# Redesigning a minibinder against a Y domain-containing protein

The target is a two component regulator three Y domain-containing protein, possibly a single domain of it: MDITSDIYVENEPVLKNLEIWMETNKNVILINRPEIQHKETDKNLFWYVTKNGEFSKCFQAYSKTWTNFLTFADKGDYTVTLVTDYDEATGECTSISNTIEYTIE

The starting binder has 90 residues: GPTYSDEDYEEAREAYEEAVAELGELADGPPSFSELSKEDQRVLAAIVVAFRNDEPLSPSTIAALESNPNRMIKEAAIRVFRRRARRRRQ

Modelled complex:
Amino acid sequence: MDITSDIYVENEPVLKNLEIWMETNKNVILINRPEIQHKETDKNLFWYVTKNGEFSKCFQAYSKTWTNFLTFADKGDYTVTLVTDYDEATGECTSISNTIEYTIE
Amino acid sequence: GPTYSDEDYEEAREAYEEAVAELGELADGPPSFSELSKEDQRVLAAIVVAFRNDEPLSPSTIAALESNPNRMIKEAAIRVFRRRARRRRQ
Repeated sequence: MDITSDIYVENEPVLKNLEIWMETNKNVILINRPEIQHKETDKNLFWYVTKNGEFSKCFQAYSKTWTNFLTFADKGDYTVTLVTDYDEATGECTSISNTIEYTIE
Repeated sequence: GPTYSDEDYEEAREAYEEAVAELGELADGPPSFSELSKEDQRVLAAIVVAFRNDEPLSPSTIAALESNPNRMIKEAAIRVFRRRARRRRQ
């Protein structure tokens, strides 16, 4: 029916100071981000993860209805930040959210 | 062994069908729960049981969940997870 509802945006998205938050249970962590209706922006968002102070992985955070379901088997101290413009060759990116810290026992 | 009850599968089906009803427009007409492979149905049942028992997910369940191209599987898992997480937070 409504094929244009998923691009409703009154203003262009603000790609800084976004709030992300976590929910946890055992070895499962769900990291949540705000909805962003602008599809091109949504495809350029990434979850940037460090483990014990070192880069661990960075992967696309396509849709905010797709909250990241993060599962970790390894013990460690982790951080997650939402970033944009990730350059795989250099590791450069732009942070657009707070950083969440968590530990896997 | 690795068998799950009808009740486990029913909870898995309910979570999956809720995901499809809410988000199916974004996923290009995803399959119904009954149209999923037996492996995918079993992964969801395993997640239901693990979260019900307050146990961690197994490595094989994690791998299956992370590699699945059907977005509704992860969305179903999130719904099972939030049901348990909401109860814990009050």

The site centres on target strand residues Val28, Leu30 and Phe69, a hydrophobic patch bordered by the polar stretch from Glu23 to Asn27, by Thr71 and by Trp66. The starting binder covers the patch with Phe51 from helix 2, Leu57 from the following loop, Leu65 from helix 3, and Ile78 and Phe81 from helix 4.

All structures and outcomes here come from a model's predictions, with nothing measured in an assay. Each mutant is made from the baseline, the best design so far, and compared with it.

1. Replacing binder Glu55 to Ala, Lys74 to Val and Arg89 to Lys decreases predicted affinity. Beforehand, Glu55 in the loop only grazes target Lys26, and the two helix 4 residues have no stable partner. The model cannot place the mutant reliably, and these sparse contacts do not explain the loss.

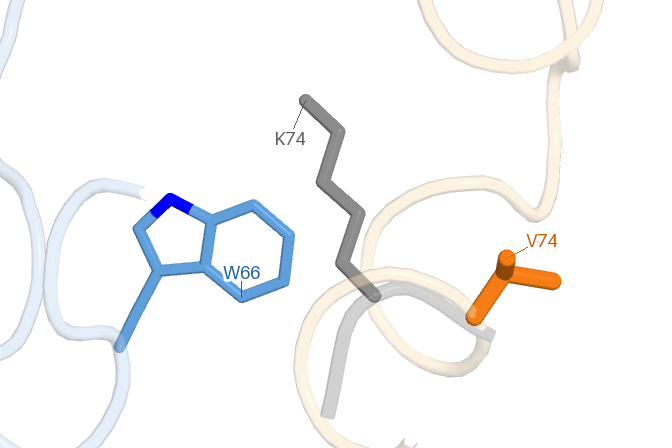
Binder Lys74 to Val near target Trp66, overlaid on the earlier pose, with the old side chain gray, the new one orange and the target blue. Dashes in these pictures mark polar contacts in a single prediction; the discussion ignores those that don't recur across predictions.

2. With binder Leu26 to Glu, Lys38 to Arg and Pro59 to Ala, predicted binding is stronger, and this becomes the baseline. The positions lie in a loop, helix 2 and helix 3, respectively, and none keeps contact with the target before or after. An indirect effect on the binder's shape is plausible, but no single replacement can be credited.

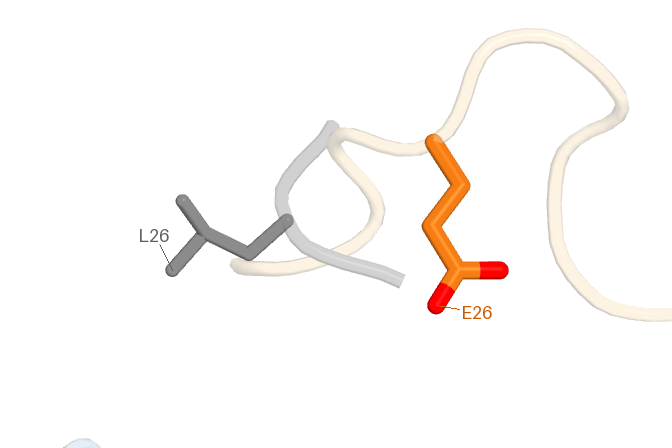
Binder Leu26 to Glu, with no target residue near enough to draw.

3. Combining binder Glu55 to Tyr, Ile62 to Gly and Phe81 to Leu gives a mutant far inferior by the score. Glu55 and Ile62 only brush the target, whereas Phe81 lies across target Glu23, Thr24, Asn25, Val28 and Leu30. Leucine may cover this surface poorly, and glycine may loosen helix 3, but the predicted complex is too uncertain to tell.

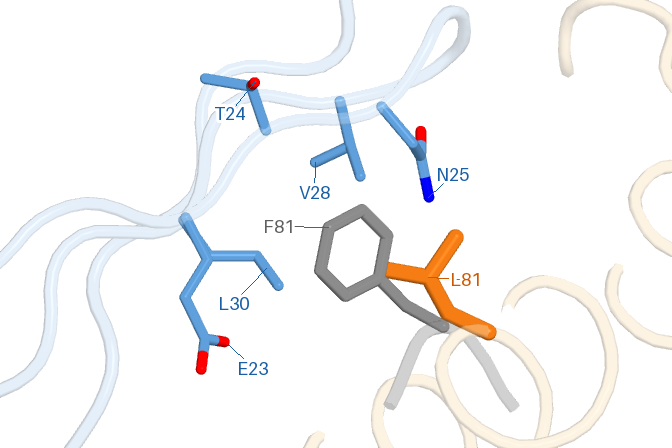
Binder Phe81 to Leu beside target Glu23, Thr24, Asn25, Val28 and Leu30.

4. Binder Lys74 to Ser, alone, weakens predicted binding. In the current baseline this lysine rests against target Trp66, a contact that serine loses. Lysine's long chain can lie along an aromatic ring, and serine is probably too short to do so.

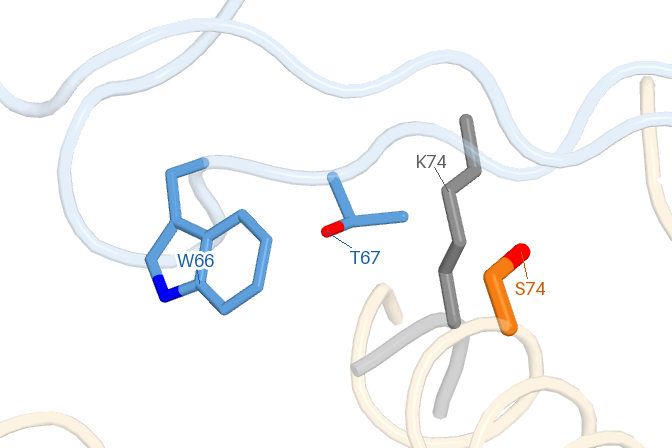
Binder Lys74 to Ser near target Trp66 and Thr67.

5. After binder Glu66 to Arg, Lys74 to Tyr and Glu75 to Thr, predicted affinity decreases sharply. Glu66 has no persistent contact in this baseline, but Lys74 meets target Trp66, and Glu75 hydrogen-bonds to target Ser63 and Thr65. The mutant has no dependable placement, perhaps because two neighbouring helix 4 contacts are disturbed together.

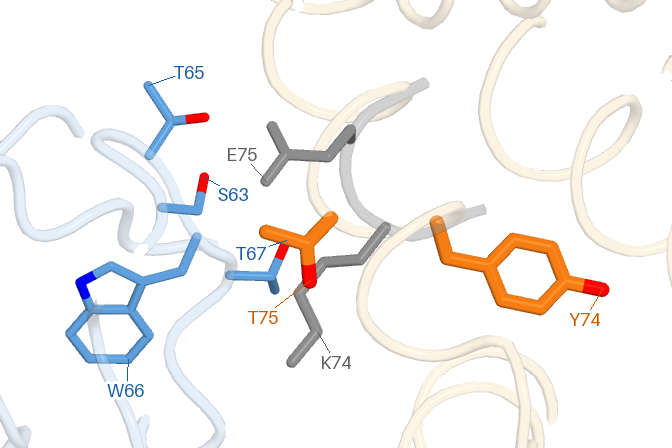
Binder Glu75 to Thr and Lys74 to Tyr, overlaid near target Ser63, Thr65, Trp66 and Thr67.

6. The binder Ile78 to Tyr mutant is inferior by the score. Isoleucine sits against target Leu30; tyrosine keeps that contact and also reaches target Lys64, Thr65, Trp66 and Phe69. Touching more residues need not mean fitting better, and the bulky ring with its polar hydroxyl may suit this spot less well.

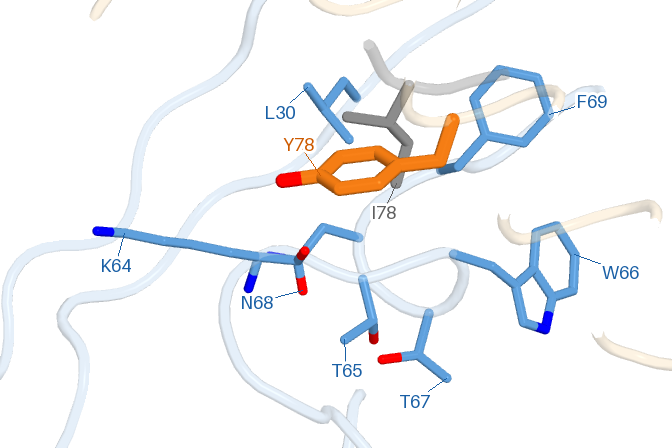
Binder Ile78 to Tyr among target Leu30, Lys64, Thr65, Trp66 and Phe69.

7. Binder Ile62 to Met, Lys74 to Trp and Arg88 to Tyr make the design less likely to bind, by the model. Of the original residues, only Lys74 makes a firm contact, with target Trp66. Its loss is a reasonable suspect given mutant 4, though there is no trustworthy new arrangement to inspect.

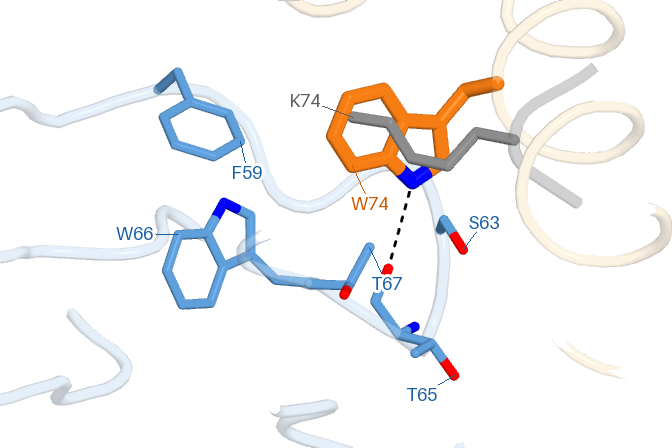
Binder Lys74 to Trp near target Phe59, Ser63, Thr65, Trp66 and Thr67.

8. With binder Ile62 to Trp, predicted binding is much weaker. This helix 3 isoleucine only skims target Asn27, Thr71 and Phe72, yet with tryptophan the model finds no convincing complex. A lightly contacting position may still lack room for a large ring.

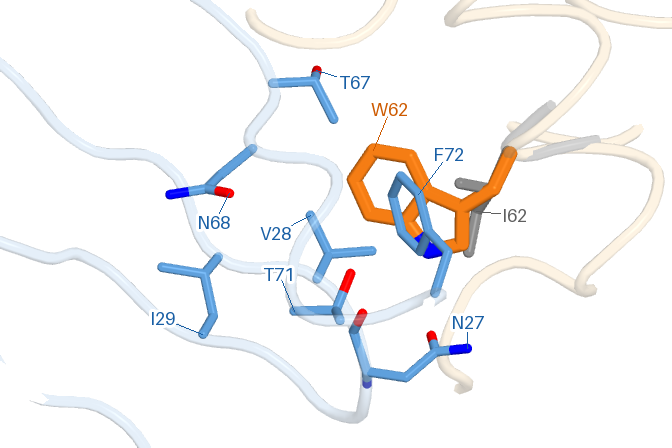
Binder Ile62 to Trp, overlaid near target Asn27, Val28, Thr71 and Phe72.

9. Together, binder Glu55 to Trp, Pro56 to Glu and Arg88 to Ile decrease predicted affinity. Position 55 still grazes target Lys26, and position 56 still lies against target Lys26 and Asn27. Ile88 gains a backbone-to-backbone hydrogen bond with target Met22, and binder Leu23 now meets target Trp66. These contacts do not account for the decline.

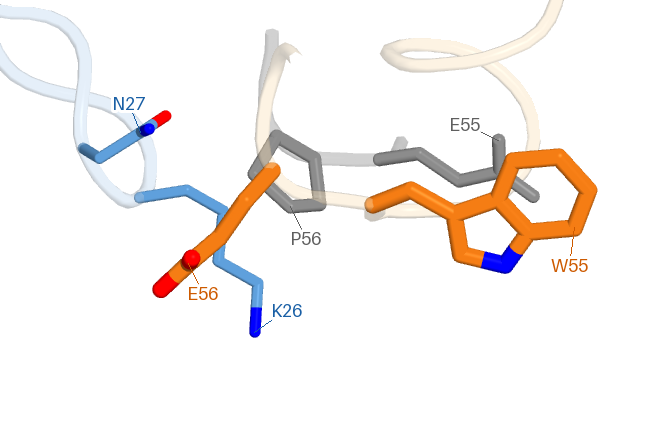
Binder Pro56 to Glu and Glu55 to Trp beside target Lys26 and Asn27.

10. A mutant carrying binder Phe51 to Tyr, Pro56 to Ile and Lys74 to Tyr is far less likely to bind, by the model. All three original residues engage the target: Phe51 at Val28, Pro56 at Lys26 and Asn27, and Lys74 at Trp66. A hydroxyl beside the hydrophobic patch could be costly, but the new geometry is uncertain and the effects cannot be separated.

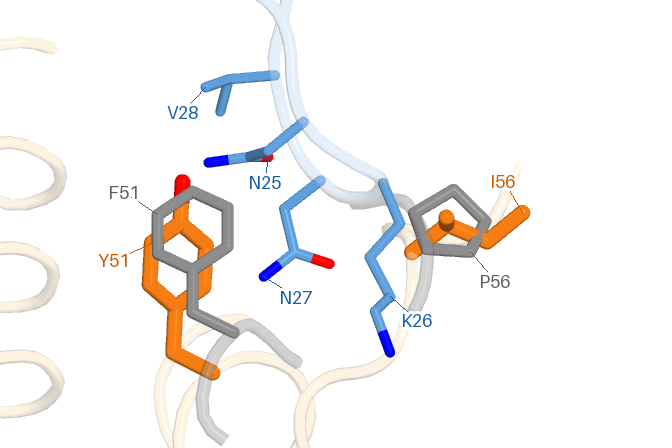
Binder Pro56 to Ile and Phe51 to Tyr near target Asn25, Lys26, Asn27 and Val28.

11. Binder Pro56 to Leu increases predicted affinity and is carried forward. Both side chains lie against target Lys26 and Asn27. Leucine may fit the hydrocarbon part of that lysine better, or removing proline's backbone constraint may let the binder loop settle more comfortably.

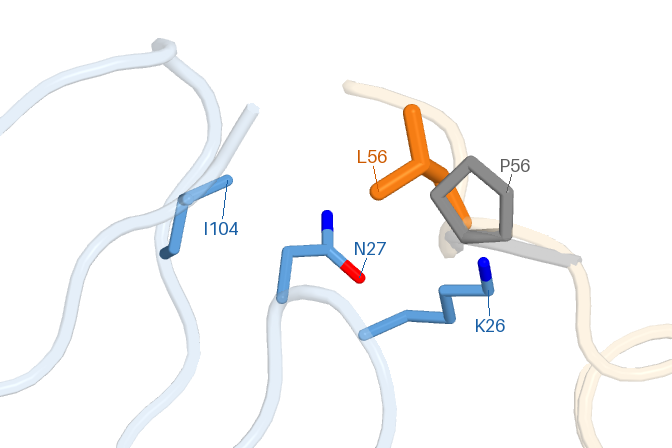
Binder Pro56 to Leu beside target Lys26, Asn27 and Ile104.

12. Binder Phe81 to Arg greatly weakens predicted binding. The baseline ring spans target Glu23 to Asn25 as well as Val28, Leu30 and Phe69, while the mutant cannot be positioned with confidence. Although target Glu23 offers an opposite charge, placing arginine over the hydrophobic patch probably costs too much.

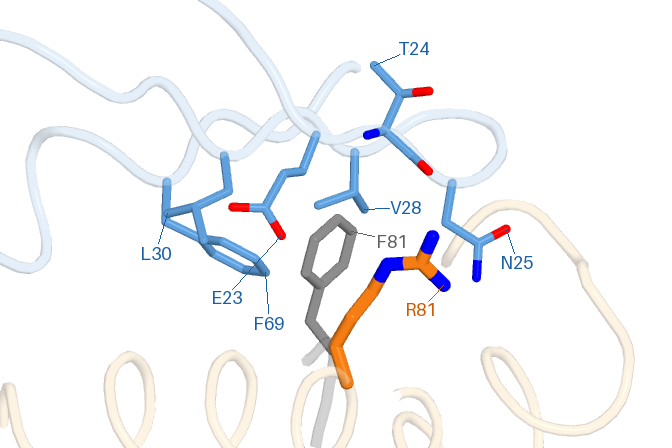
Binder Phe81 to Arg, overlaid near target Glu23, Val28, Leu30 and Phe69.

13. With binder Leu56 to Phe, Leu57 to Asn and Ala77 to Gly, the design is far inferior by the score. In the baseline, Leu56 meets target Lys26 and Asn27, Leu57 covers target Val28 and makes a backbone hydrogen bond to Asn27, and Ala77 touches target Phe69. No reliable complex emerges. Lost hydrophobic packing or a more flexible helix 4 could each contribute.

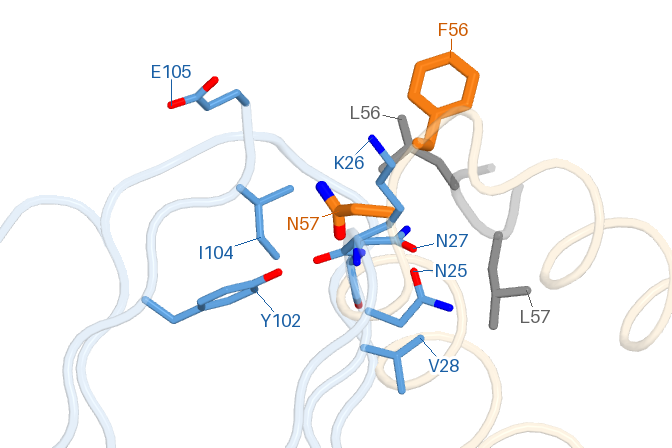
Binder Leu56 to Phe and Leu57 to Asn, overlaid near target Lys26, Asn27, Val28 and Ile104.

14. Binder Leu65 to Ile causes a large decrease in predicted affinity. Leucine lightly touches target Phe69 and Thr71, while isoleucine brushes only Phe69. Binder Arg82 gains contact with target Thr67, but binder Phe51 and Ala77 both lose Phe69. Branching closer to the backbone may shift how the helices pack, spreading the effect beyond one residue.

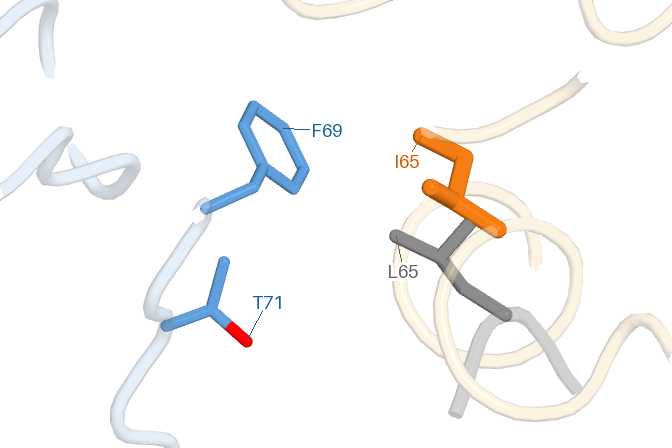
Binder Leu65 to Ile beside target Phe69 and Thr71.

15. Pairing binder Leu56 to Tyr with Ala85 to Met is superior by the score, and both enter the baseline. Tyr56 retains target Lys26 and Asn27, while Met85 on helix 4 reaches target Glu23, where alanine has no lasting contact. Elsewhere, binder Asp54 gains a hydrogen bond to target Asn25, binder Lys74 one to the backbone of target Phe69, and binder Arg89 a salt bridge with target Glu23. The interface seems to settle more closely, though either replacement could be responsible.

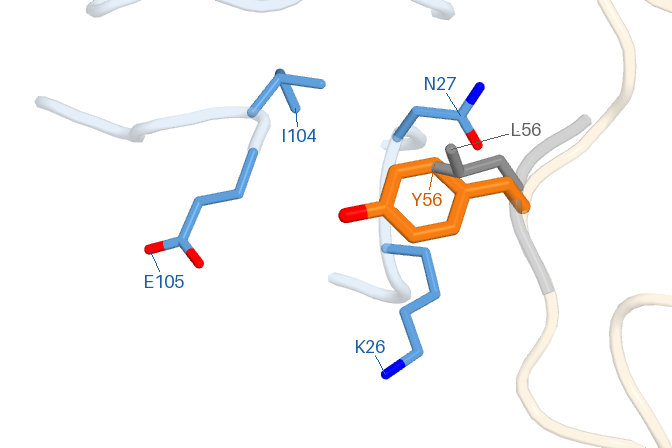
Binder Leu56 to Tyr near target Lys26, Asn27, Ile104 and Glu105.

16. Binder Leu65 to Ile, repeated on this baseline, makes predicted binding much weaker. Leucine's light contacts with target Phe69 and Thr71 disappear, as does the hydrogen bond from binder Lys74 to the Phe69 backbone. Again, this position appears to support other residues' contacts.

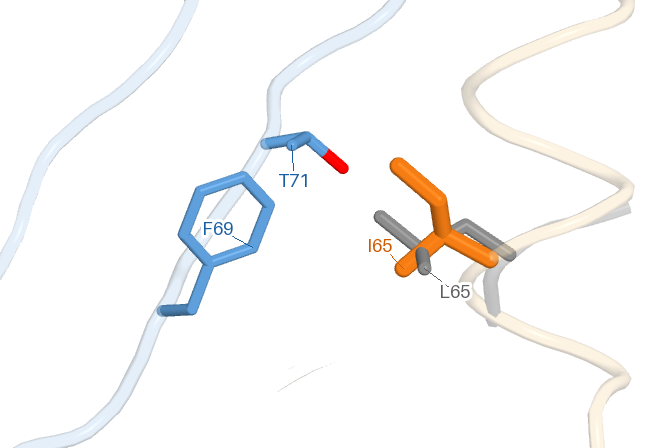
Binder Leu65 to Ile, shown with target Phe69 and Thr71.

17. Binder Leu65 to Gly leaves the design far less likely to bind, by the model. The side chain beside target Phe69 and Thr71 is gone, and the binder's placement becomes uncertain. Together with the isoleucine mutants, this suggests that both leucine's volume and its shape matter.

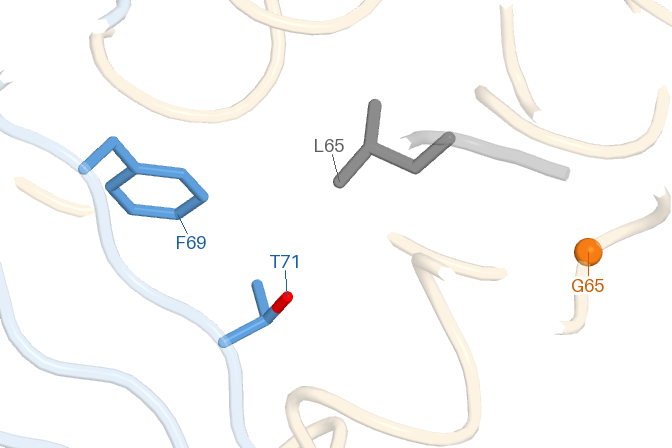
Binder Leu65 to Gly, overlaid near target Phe69 and Thr71.

The best design is mutant 15, with a confidently modelled interface and much stronger predicted binding than the start. It carries Leu26 to Glu, Lys38 to Arg, Pro56 to Tyr (by way of Leu), Pro59 to Ala and Ala85 to Met.

Its sequence is: GPTYSDEDYEEAREAYEEAVAELGEEADGPPSFSELSREDQRVLAAIVVAFRNDEYLSASTIAALESNPNRMIKEAAIRVFRRRMRRRRQ

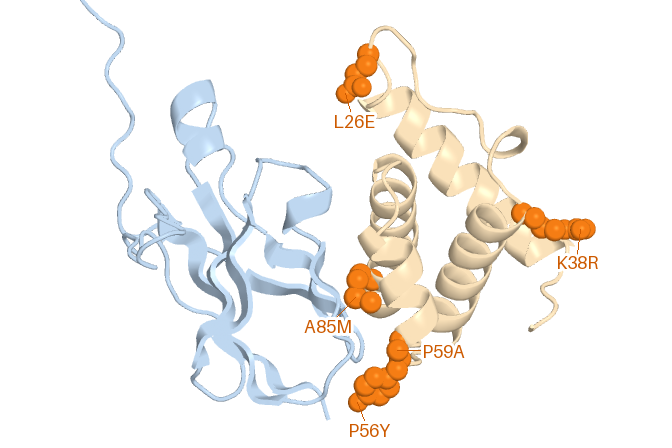
The final complex, with the target pale blue, the binder pale orange and side chains that differ from the start as orange spheres.

For this target, the predictions favor closely fitted hydrophobic cover over Val28, Leu30 and Phe69. The binder supplies aromatic Phe51 and Phe81, aliphatic Leu57 and Ile78, and small Ala77, apparently supported by Leu65. At the edges, they favor a long lysine at binder position 74 against target Trp66, with binder Glu75 hydrogen-bonding alongside. Against target Lys26 and Asn27, binder position 56 does better with leucine than proline, and better again with tyrosine when accompanied by Met85 near target Glu23.

The single replacements argue against a charged arginine at binder position 81, large rings at 62 or 78, a short serine at 74, and isoleucine or glycine at 65. Even positions with little direct contact, such as 62 and 65, can strongly affect predicted binding.